The target is a protein containing the N-terminal domain of the transcription regulator TrmB. Its sequence: MSFHPAIGGYLMDITPTQKAILVDLLLHNDDKAGNIARRTGRHRNSVSRSFQDLLDAGFVQEKGGGVYRLTDRGRESAIGLVKPQIDVYEA

The site is a mostly helical, polar surface rich in arginine. The binder is an antibody Fv, starting from these heavy and light chains: VH: EVQLVQSGAEVKKPGSSVKVSCKASGYTFTDYYISWVRQAPGQGLEWMGEIDTLTGLTYYAQKFQGRVTITADESTSTAYMELSSLRSEDTAVYYCARTFSTDILGLKYWGQGTLVTVSS VL: NFMLTQPHSVSESPGKTVTISCTRSSGSIGREYVQWYQQRPGSAPTTVIYRDNERPSGVPDRFSGSIDSSSNSASLTISGLKTEDEADYYCQSFDDSVDAEVFGGGTKLTVL

Predicted starting complex, target first:
Amino acid sequence: MSFHPAIGGYLMDITPTQKAILVDLLLHNDDKAGNIARRTGRHRNSVSRSFQDLLDAGFVQEKGGGVYRLTDRGRESAIGLVKPQIDVYEA
Amino acid sequence: EVQLVQSGAEVKKPGSSVKVSCKASGYTFTDYYISWVRQAPGQGLEWMGEIDTLTGLTYYAQKFQGRVTITADESTSTAYMELSSLRSEDTAVYYCARTFSTDILGLKYWGQGTLVTVSS
Amino acid sequence: NFMLTQPHSVSESPGKTVTISCTRSSGSIGREYVQWYQQRPGSAPTTVIYRDNERPSGVPDRFSGSIDSSSNSASLTISGLKTEDEADYYCQSFDDSVDAEVFGGGTKLTVL
Repeated sequence: MSFHPAIGGYLMDITPTQKAILVDLLLHNDDKAGNIARRTGRHRNSVSRSFQDLLDAGFVQEKGGGVYRLTDRGRESAIGLVKPQIDVYEA
Repeated sequence: EVQLVQSGAEVKKPGSSVKVSCKASGYTFTDYYISWVRQAPGQGLEWMGEIDTLTGLTYYAQKFQGRVTITADESTSTAYMELSSLRSEDTAVYYCARTFSTDILGLKYWGQGTLVTVSS
Repeated sequence: NFMLTQPHSVSESPGKTVTISCTRSSGSIGREYVQWYQQRPGSAPTTVIYRDNERPSGVPDRFSGSIDSSSNSASLTISGLKTEDEADYYCQSFDDSVDAEVFGGGTKLTVL
């Protein structure tokens, strides 16, 4: 069984909602879960639960006032999730 | 102080509609969702739907899809729930409730309830 | 779609401890947060637990929430029971397959 590195490392370990959160924080900077839910078209309850999973896994951290930011680990993961599309486009 | 004040009790005929209001005060109306929950006499709580007061986006329980309409008027800080094609089993107390925040699940503040009685 | 099942009633004496269960019928109880609401007779509900085990400001620490994955259930535990705790208690969670809130059937707590 073969594993595509971009799929196996991130998609198998990160749900679609978690991916959407990480990518949103990378592109739109620190924000509240409700705003991310609105931008991504995902339900606030799903986003809120996924944020807790990302907090527990060390991909995001609370900044205060309900605002979240990417950790260094989370930023590296988010870059990896978008980088293949960007590299192809810029090439 | 956060308050949700609902319109008064109503007596309705089967087949008609009812529109219950929920006037919010003490907070920024568009920062929170408003949910509608009903309770038939002697029965439990039943979720009907909710509205994102900023965007107007609604979610409805499948049971009520097609009969319920939830709206919000930012200029008056008031949410509305309209239930059409009323039946006797729609006799209940109807509550509006506000979330803790957009980020925190659950309903923190509840209106006082509005009794809607559907009878011939 | 899932259901949340609670016992219809529980009773216990003042000063004692009671636990109210909330069992999820399909899918994991841990998939979505569980809230608990208290409703005294003639009153609107109030929140006593959110996000499984957190208390809103003003709720005494004798109220606690927990999750048990082995029984696929949530629990509300009230220690040091007081007569003012006599109420109906509802658990609630979210069904992400239909984007809907789900309430348990409710439990009447009698404090004898």

The site's helices supply Ala33, Gly34, Arg38, Arg44, Asn45, Ser46, Ser48, Arg49 and Gln52, and its loops add Lys32, His43 and Gly66. Binder residues are marked heavy or light and numbered sequentially along each chain; unmarked residues belong to the target.

Nothing here is measured in an experiment: structures and binding effects alike are computational predictions. Each round mutates the working design, the best so far, and is judged against it.

Round 1. Light Y33I replaces a CDR-L1 tyrosine that rests against Arg49 and Gln52 and hydrogen-bonds to the latter. Is the variant a tighter or a looser binder than the working design?

Prediction: Far looser, so the tyrosine stays. No reliable bound arrangement emerges. A short, branched isoleucine probably cannot cover these long target side chains as a flat ring does.

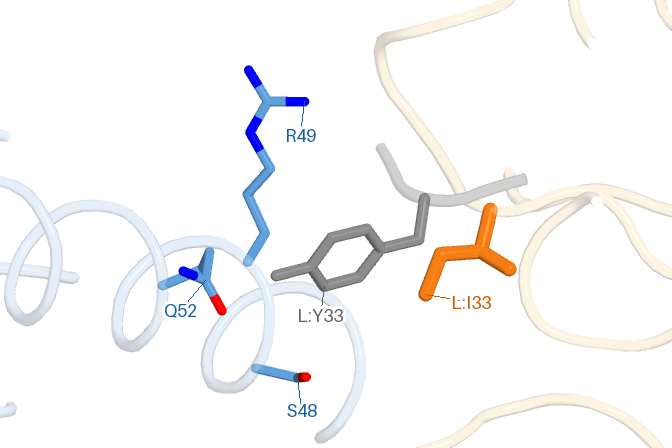
Light Y33I beside Ser48, Arg49 and Gln52, with the old side chain gray, the new one orange and target residues blue. Each close-up shows one of several predicted models, with close polar atoms joined by dashes; the text goes by what most predictions agree on, which may be fewer bonds.

Round 2. Heavy D52Y + heavy D103W replaces two aspartates. Heavy Asp52, in CDR-H2, forms a salt bridge with Arg38. Heavy Asp103, in CDR-H3, sits against Ala33, hydrogen-bonds to the Gly34 backbone and uses its own backbone to bond with Ser48. With only these differences, would binding remain the same?

Prediction: No, it would fall sharply, and both aspartates stay. The complex cannot be modelled with confidence. Bulky rings may suit these polar contacts poorly, though neither mutation can be blamed separately.

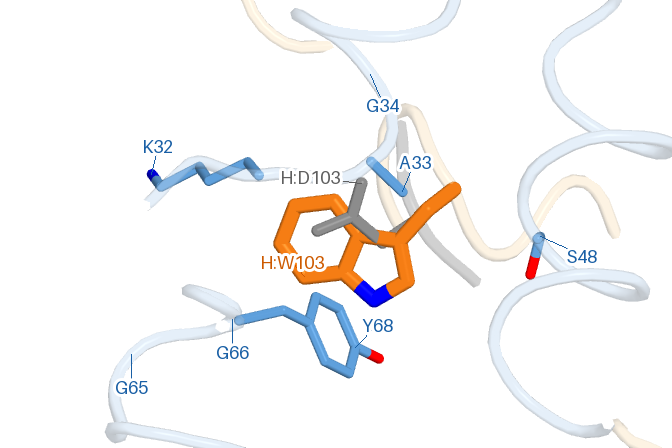
Heavy D103W laid onto the earlier design's pose, near Lys32, Ala33, Gly34 and Ser48.

Round 3. Light E32Q changes a CDR-L1 glutamate that only grazes Asn45 and Arg49. Is there any binding penalty?

Prediction: None; it is a bonus, and light E32Q joins the working design. The glutamine settles against Arg49. An acid might seem the natural partner for arginine, but the neutral amide may cost less to withdraw from water.

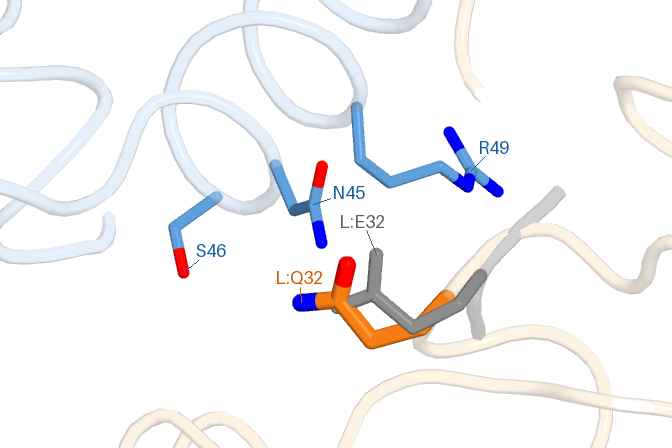
Light E32Q with Asn45, Ser46 and Arg49.

Round 4. Light E101D shortens a CDR-L3 glutamate that hydrogen-bonds to Asn45. What would you expect against the target?

Prediction: Expect roughly unchanged binding; the glutamate is kept. Aspartate hardly reaches Asn45, suggesting that this hydrogen bond adds little, at least while an acid remains here.

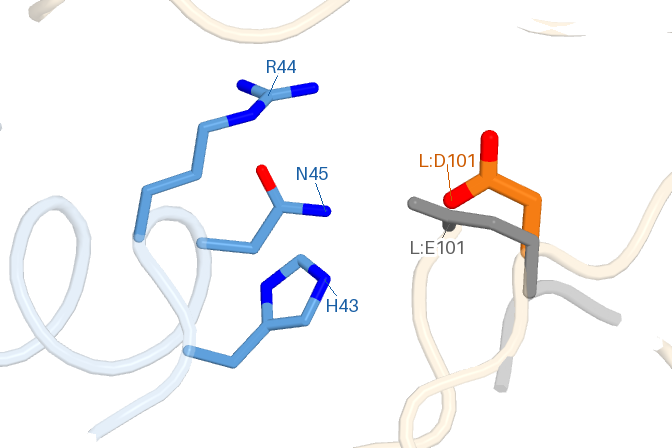
Light E101D with His43, Arg44 and Asn45.

Round 5. Light F94N replaces a CDR-L3 phenylalanine lying against His43 and Asn45. Should the variant be considered a downgrade?

Prediction: Yes, a large one, and it is set aside. Its placement on the target is uncertain. The small, polar asparagine probably lacks the broad surface that the ring offers these two residues.

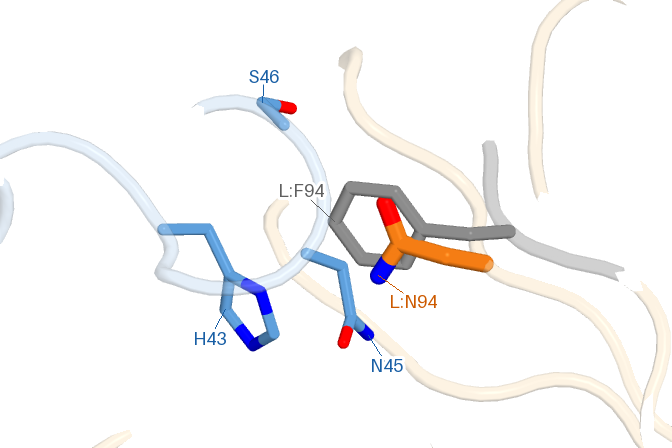
Light F94N with His43, Asn45 and Ser46.

Round 6. Heavy E50L removes a CDR-H2 glutamate that hydrogen-bonds to His43 and forms a salt bridge with Arg44. Is binding tighter or looser?

Prediction: Much looser, so the glutamate remains. There is no trustworthy complex to inspect, but leucine can supply neither the charge nor the hydrogen bond, which likely accounts for the loss.

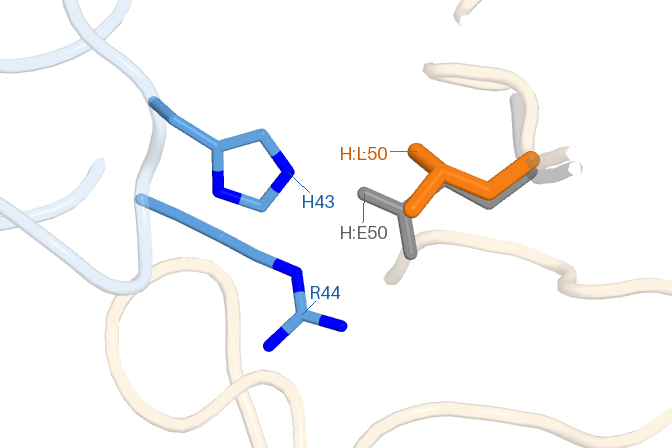
Heavy E50L laid onto the earlier design's pose, beside His43 and Arg44.

Round 7. Heavy E50Q + light D96R neutralizes that same partner of His43 and Arg44, and reverses the charge of a CDR-L3 aspartate that brushes Ser46. Would binding stay the same?

Prediction: No, it would drop steeply, and neither mutation is kept. No convincing binding mode appears. Removing two acids and adding an arginine plausibly works against a positively charged site, but the mutations' shares are unknown.

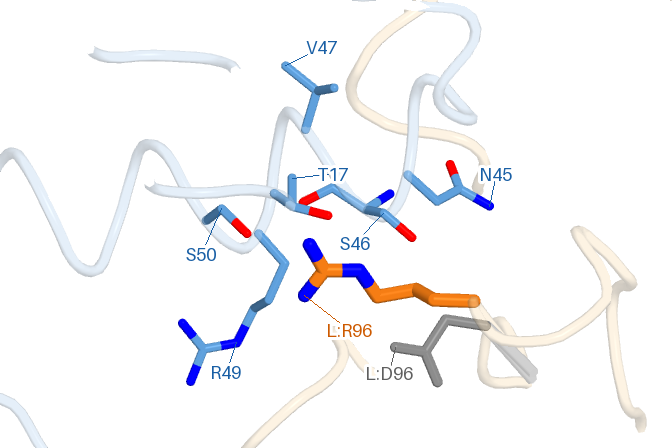
Light D96R laid onto the earlier design's pose, near Asn45, Ser46 and Arg49.

Round 8. Heavy Y33Q replaces a CDR-H1 tyrosine that leans on Arg44. Does it carry a binding penalty?

Prediction: Yes, a penalty, and the tyrosine is retained. Glutamine still touches Arg44, while elsewhere light Tyr33 loses its hydrogen bond to Gln52. An aromatic face may simply be a better partner than an amide for this arginine's flat, charged end.

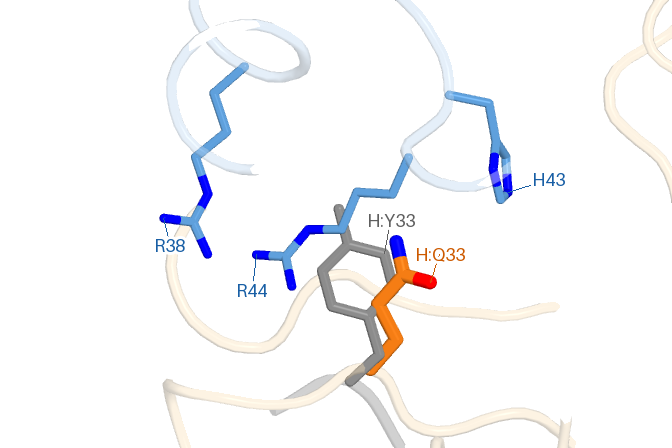
Heavy Y33Q with Arg38, His43 and Arg44.

Round 9. Heavy D52G + light E101Y changes the aspartate paired with Arg38 and the glutamate bonded to Asn45. What would you expect of the pair?

Prediction: Expect much weaker binding; the working design stands. The variant has no dependable placement. Loss of the salt bridge, crowding by the tyrosine, or both could be responsible.

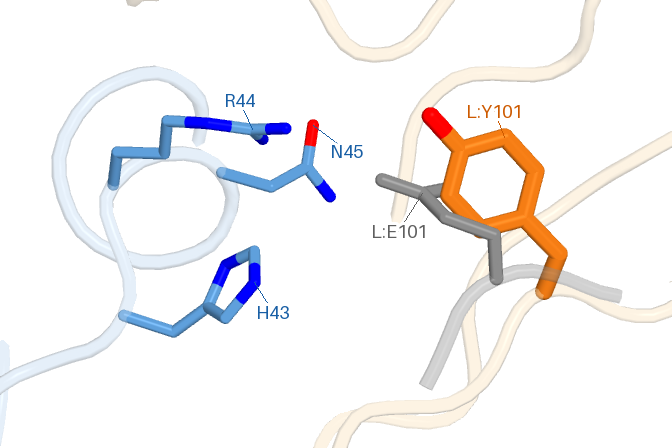
Light E101Y with His43, Arg44 and Asn45.

Round 10. Heavy Y33D + light Y33E puts acids in place of two tyrosines, the heavy one against Arg44 and the light one against Arg49 and Gln52. Is this a downgrade?

Prediction: Yes, a severe one, and both mutations are dropped. The modelled complex is too uncertain to show new contacts. Negative charge near the arginines apparently does not make up for losing both rings.

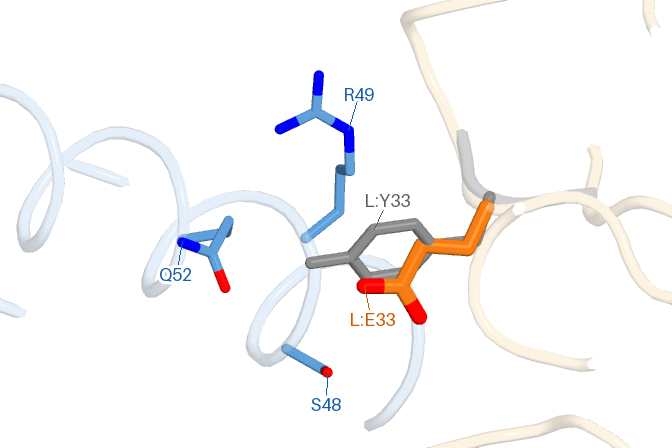
Light Y33E laid onto the earlier design's pose, beside Ser48, Arg49 and Gln52.

Round 11. Heavy T55L + light F94N changes a CDR-H2 threonine in marginal contact with Arg38, along with the ring against His43 and Asn45. Does the variant bind more tightly or more loosely?

Prediction: Far more loosely, and it is not carried forward. No clear bound structure results. Light F94N is very damaging alone, so this says little about heavy T55L except that it offers no rescue.

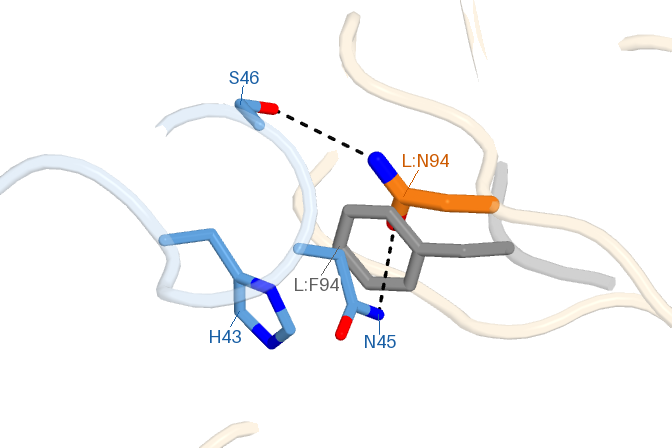
Light F94N beside His43, Asn45 and Ser46.

Round 12. Heavy L105N + light Y33F replaces a CDR-H3 leucine touching Asn45 and Ser48, and trims the hydroxyl from the tyrosine that covers Arg49 and bonds to Gln52. If nothing else differed, would binding remain the same?

Prediction: No, it would increase, and both mutations enter the working design. Heavy Asn105 stays against Asn45 and hydrogen-bonds to it and to Ser48. Light Phe33 still covers Arg49 and Gln52 without the hydrogen bond, and light Arg51 gains a bond to Ser48. The amide probably suits this polar patch better than leucine, although neither mutation is tested alone.

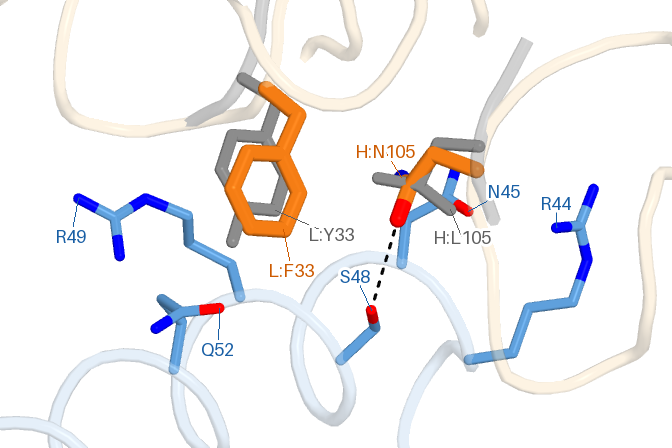
Heavy L105N + light Y33F with Arg44, Asn45, Ser48, Arg49 and Gln52.

Round 13. Light G30R adds a long side chain to a CDR-L1 glycine whose backbone hydrogen-bonds to Arg49. Any cost to binding?

Prediction: None, and no bonus either, so glycine stays. Arginine makes the same backbone bond, which may be why the side chain matters little.

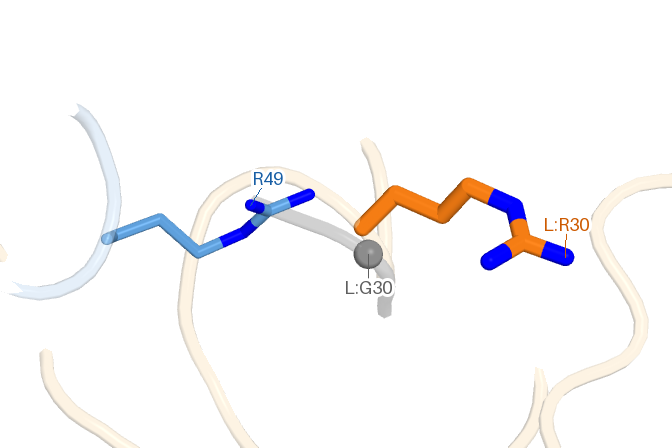
Light G30R with Arg49.

Round 14. Heavy T99W enlarges a CDR-H3 threonine that scarcely meets Arg44. What would you expect this to do?

Prediction: Expect far weaker binding; threonine is kept. Tryptophan presses against Arg44 and Asn45, and new contacts link heavy Thr30 to Arg38, heavy Tyr33 to His43 and heavy Ser101 to Arg44. However, heavy Glu50 loses its salt bridge with Arg44, and heavy Asp103 loses both its packing against Ala33 and a hydrogen bond to that residue's backbone. The bulky ring seems to displace interactions worth more than those it adds.

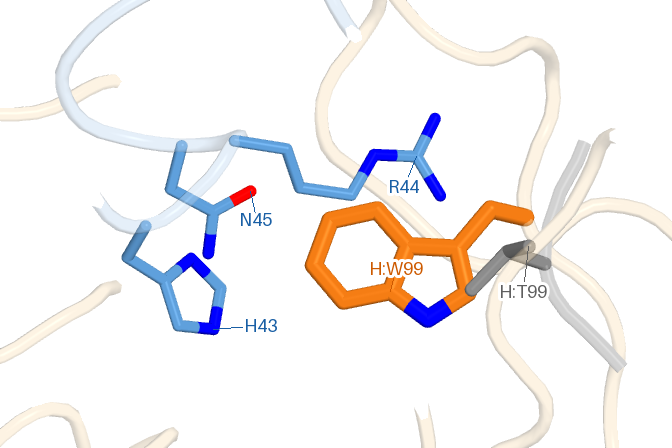
Heavy T99W with His43, Arg44 and Asn45.

Round 15. Heavy T102I changes a CDR-H3 threonine that lightly skirts Gly34, Arg38 and Arg44. Should this count as a downgrade?

Prediction: Yes, a downgrade, and it is left out. Isoleucine makes no lasting contact with the target, and heavy Asp103 again loses its hold on Ala33. The harm may be indirect, through a shift in the loop.

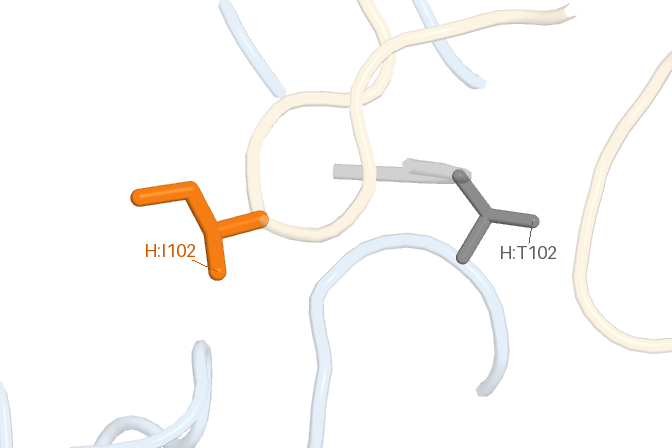
Heavy T102I, with the old binder laid onto the new pose.

Round 16. Light R51I replaces a CDR-L2 arginine that hydrogen-bonds to Ser48 and Gln52. Is the variant tighter or looser than the working design?

Prediction: Neither; affinity is about the same, and arginine stays. Isoleucine has no consistent contact with the target. The lost bonds may be worth little, perhaps because water can replace them, but the contacts alone do not explain the result.

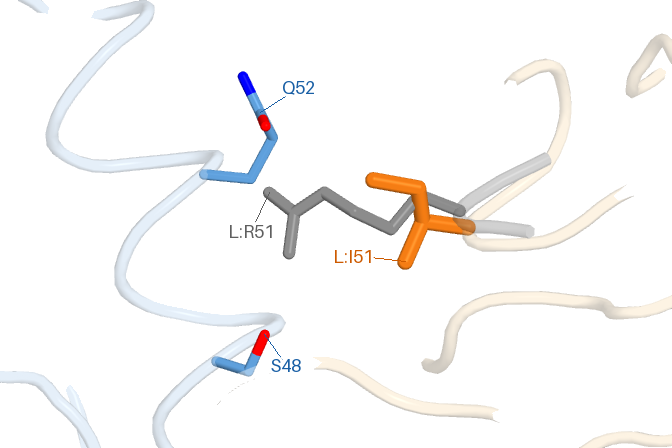
Light R51I with Ser48 and Gln52.

The best design overall carries heavy L105N + light E32Q + light Y33F. It is predicted to bind far better than the start, and its interface is modelled with moderate confidence.

Its sequence: VH: EVQLVQSGAEVKKPGSSVKVSCKASGYTFTDYYISWVRQAPGQGLEWMGEIDTLTGLTYYAQKFQGRVTITADESTSTAYMELSSLRSEDTAVYYCARTFSTDINGLKYWGQGTLVTVSS VL: NFMLTQPHSVSESPGKTVTISCTRSSGSIGRQFVQWYQQRPGSAPTTVIYRDNERPSGVPDRFSGSIDSSSNSASLTISGLKTEDEADYYCQSFDDSVDAEVFGGGTKLTVL

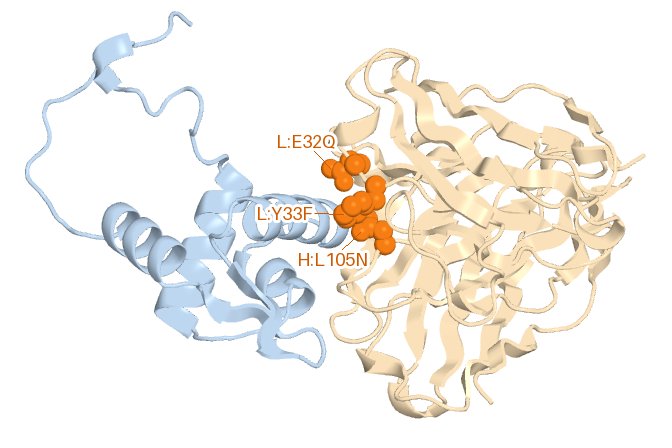
The final complex, with the target pale blue, the binder pale orange and side chains that differ from the start as orange spheres.

Against this target, the predictions favor well-placed acids and aromatic rings. The clearest case for an acid is heavy Glu50, facing His43 and Arg44. Heavy Asp52 at Arg38 and heavy Asp103 at Ala33 and Gly34 also look worth keeping, though they are mutated only alongside other changes. Rings are favored at heavy 33 against Arg44, light 94 against His43 and Asn45, and light 33 against Arg49 and Gln52, where the hydroxyl appears dispensable. Neutral amides suit light 32 beside Arg49 and, at least together with light Phe33, heavy 105 beside Asn45 and Ser48.

The predictions tolerate arginine at light 30, isoleucine at light 51 and aspartate at light 101, without rewarding them. They argue against trading the rings for smaller or acidic side chains, removing the charge at heavy 50, and putting larger hydrophobic residues at heavy 99 or heavy 102, where small threonines leave the neighboring contacts intact.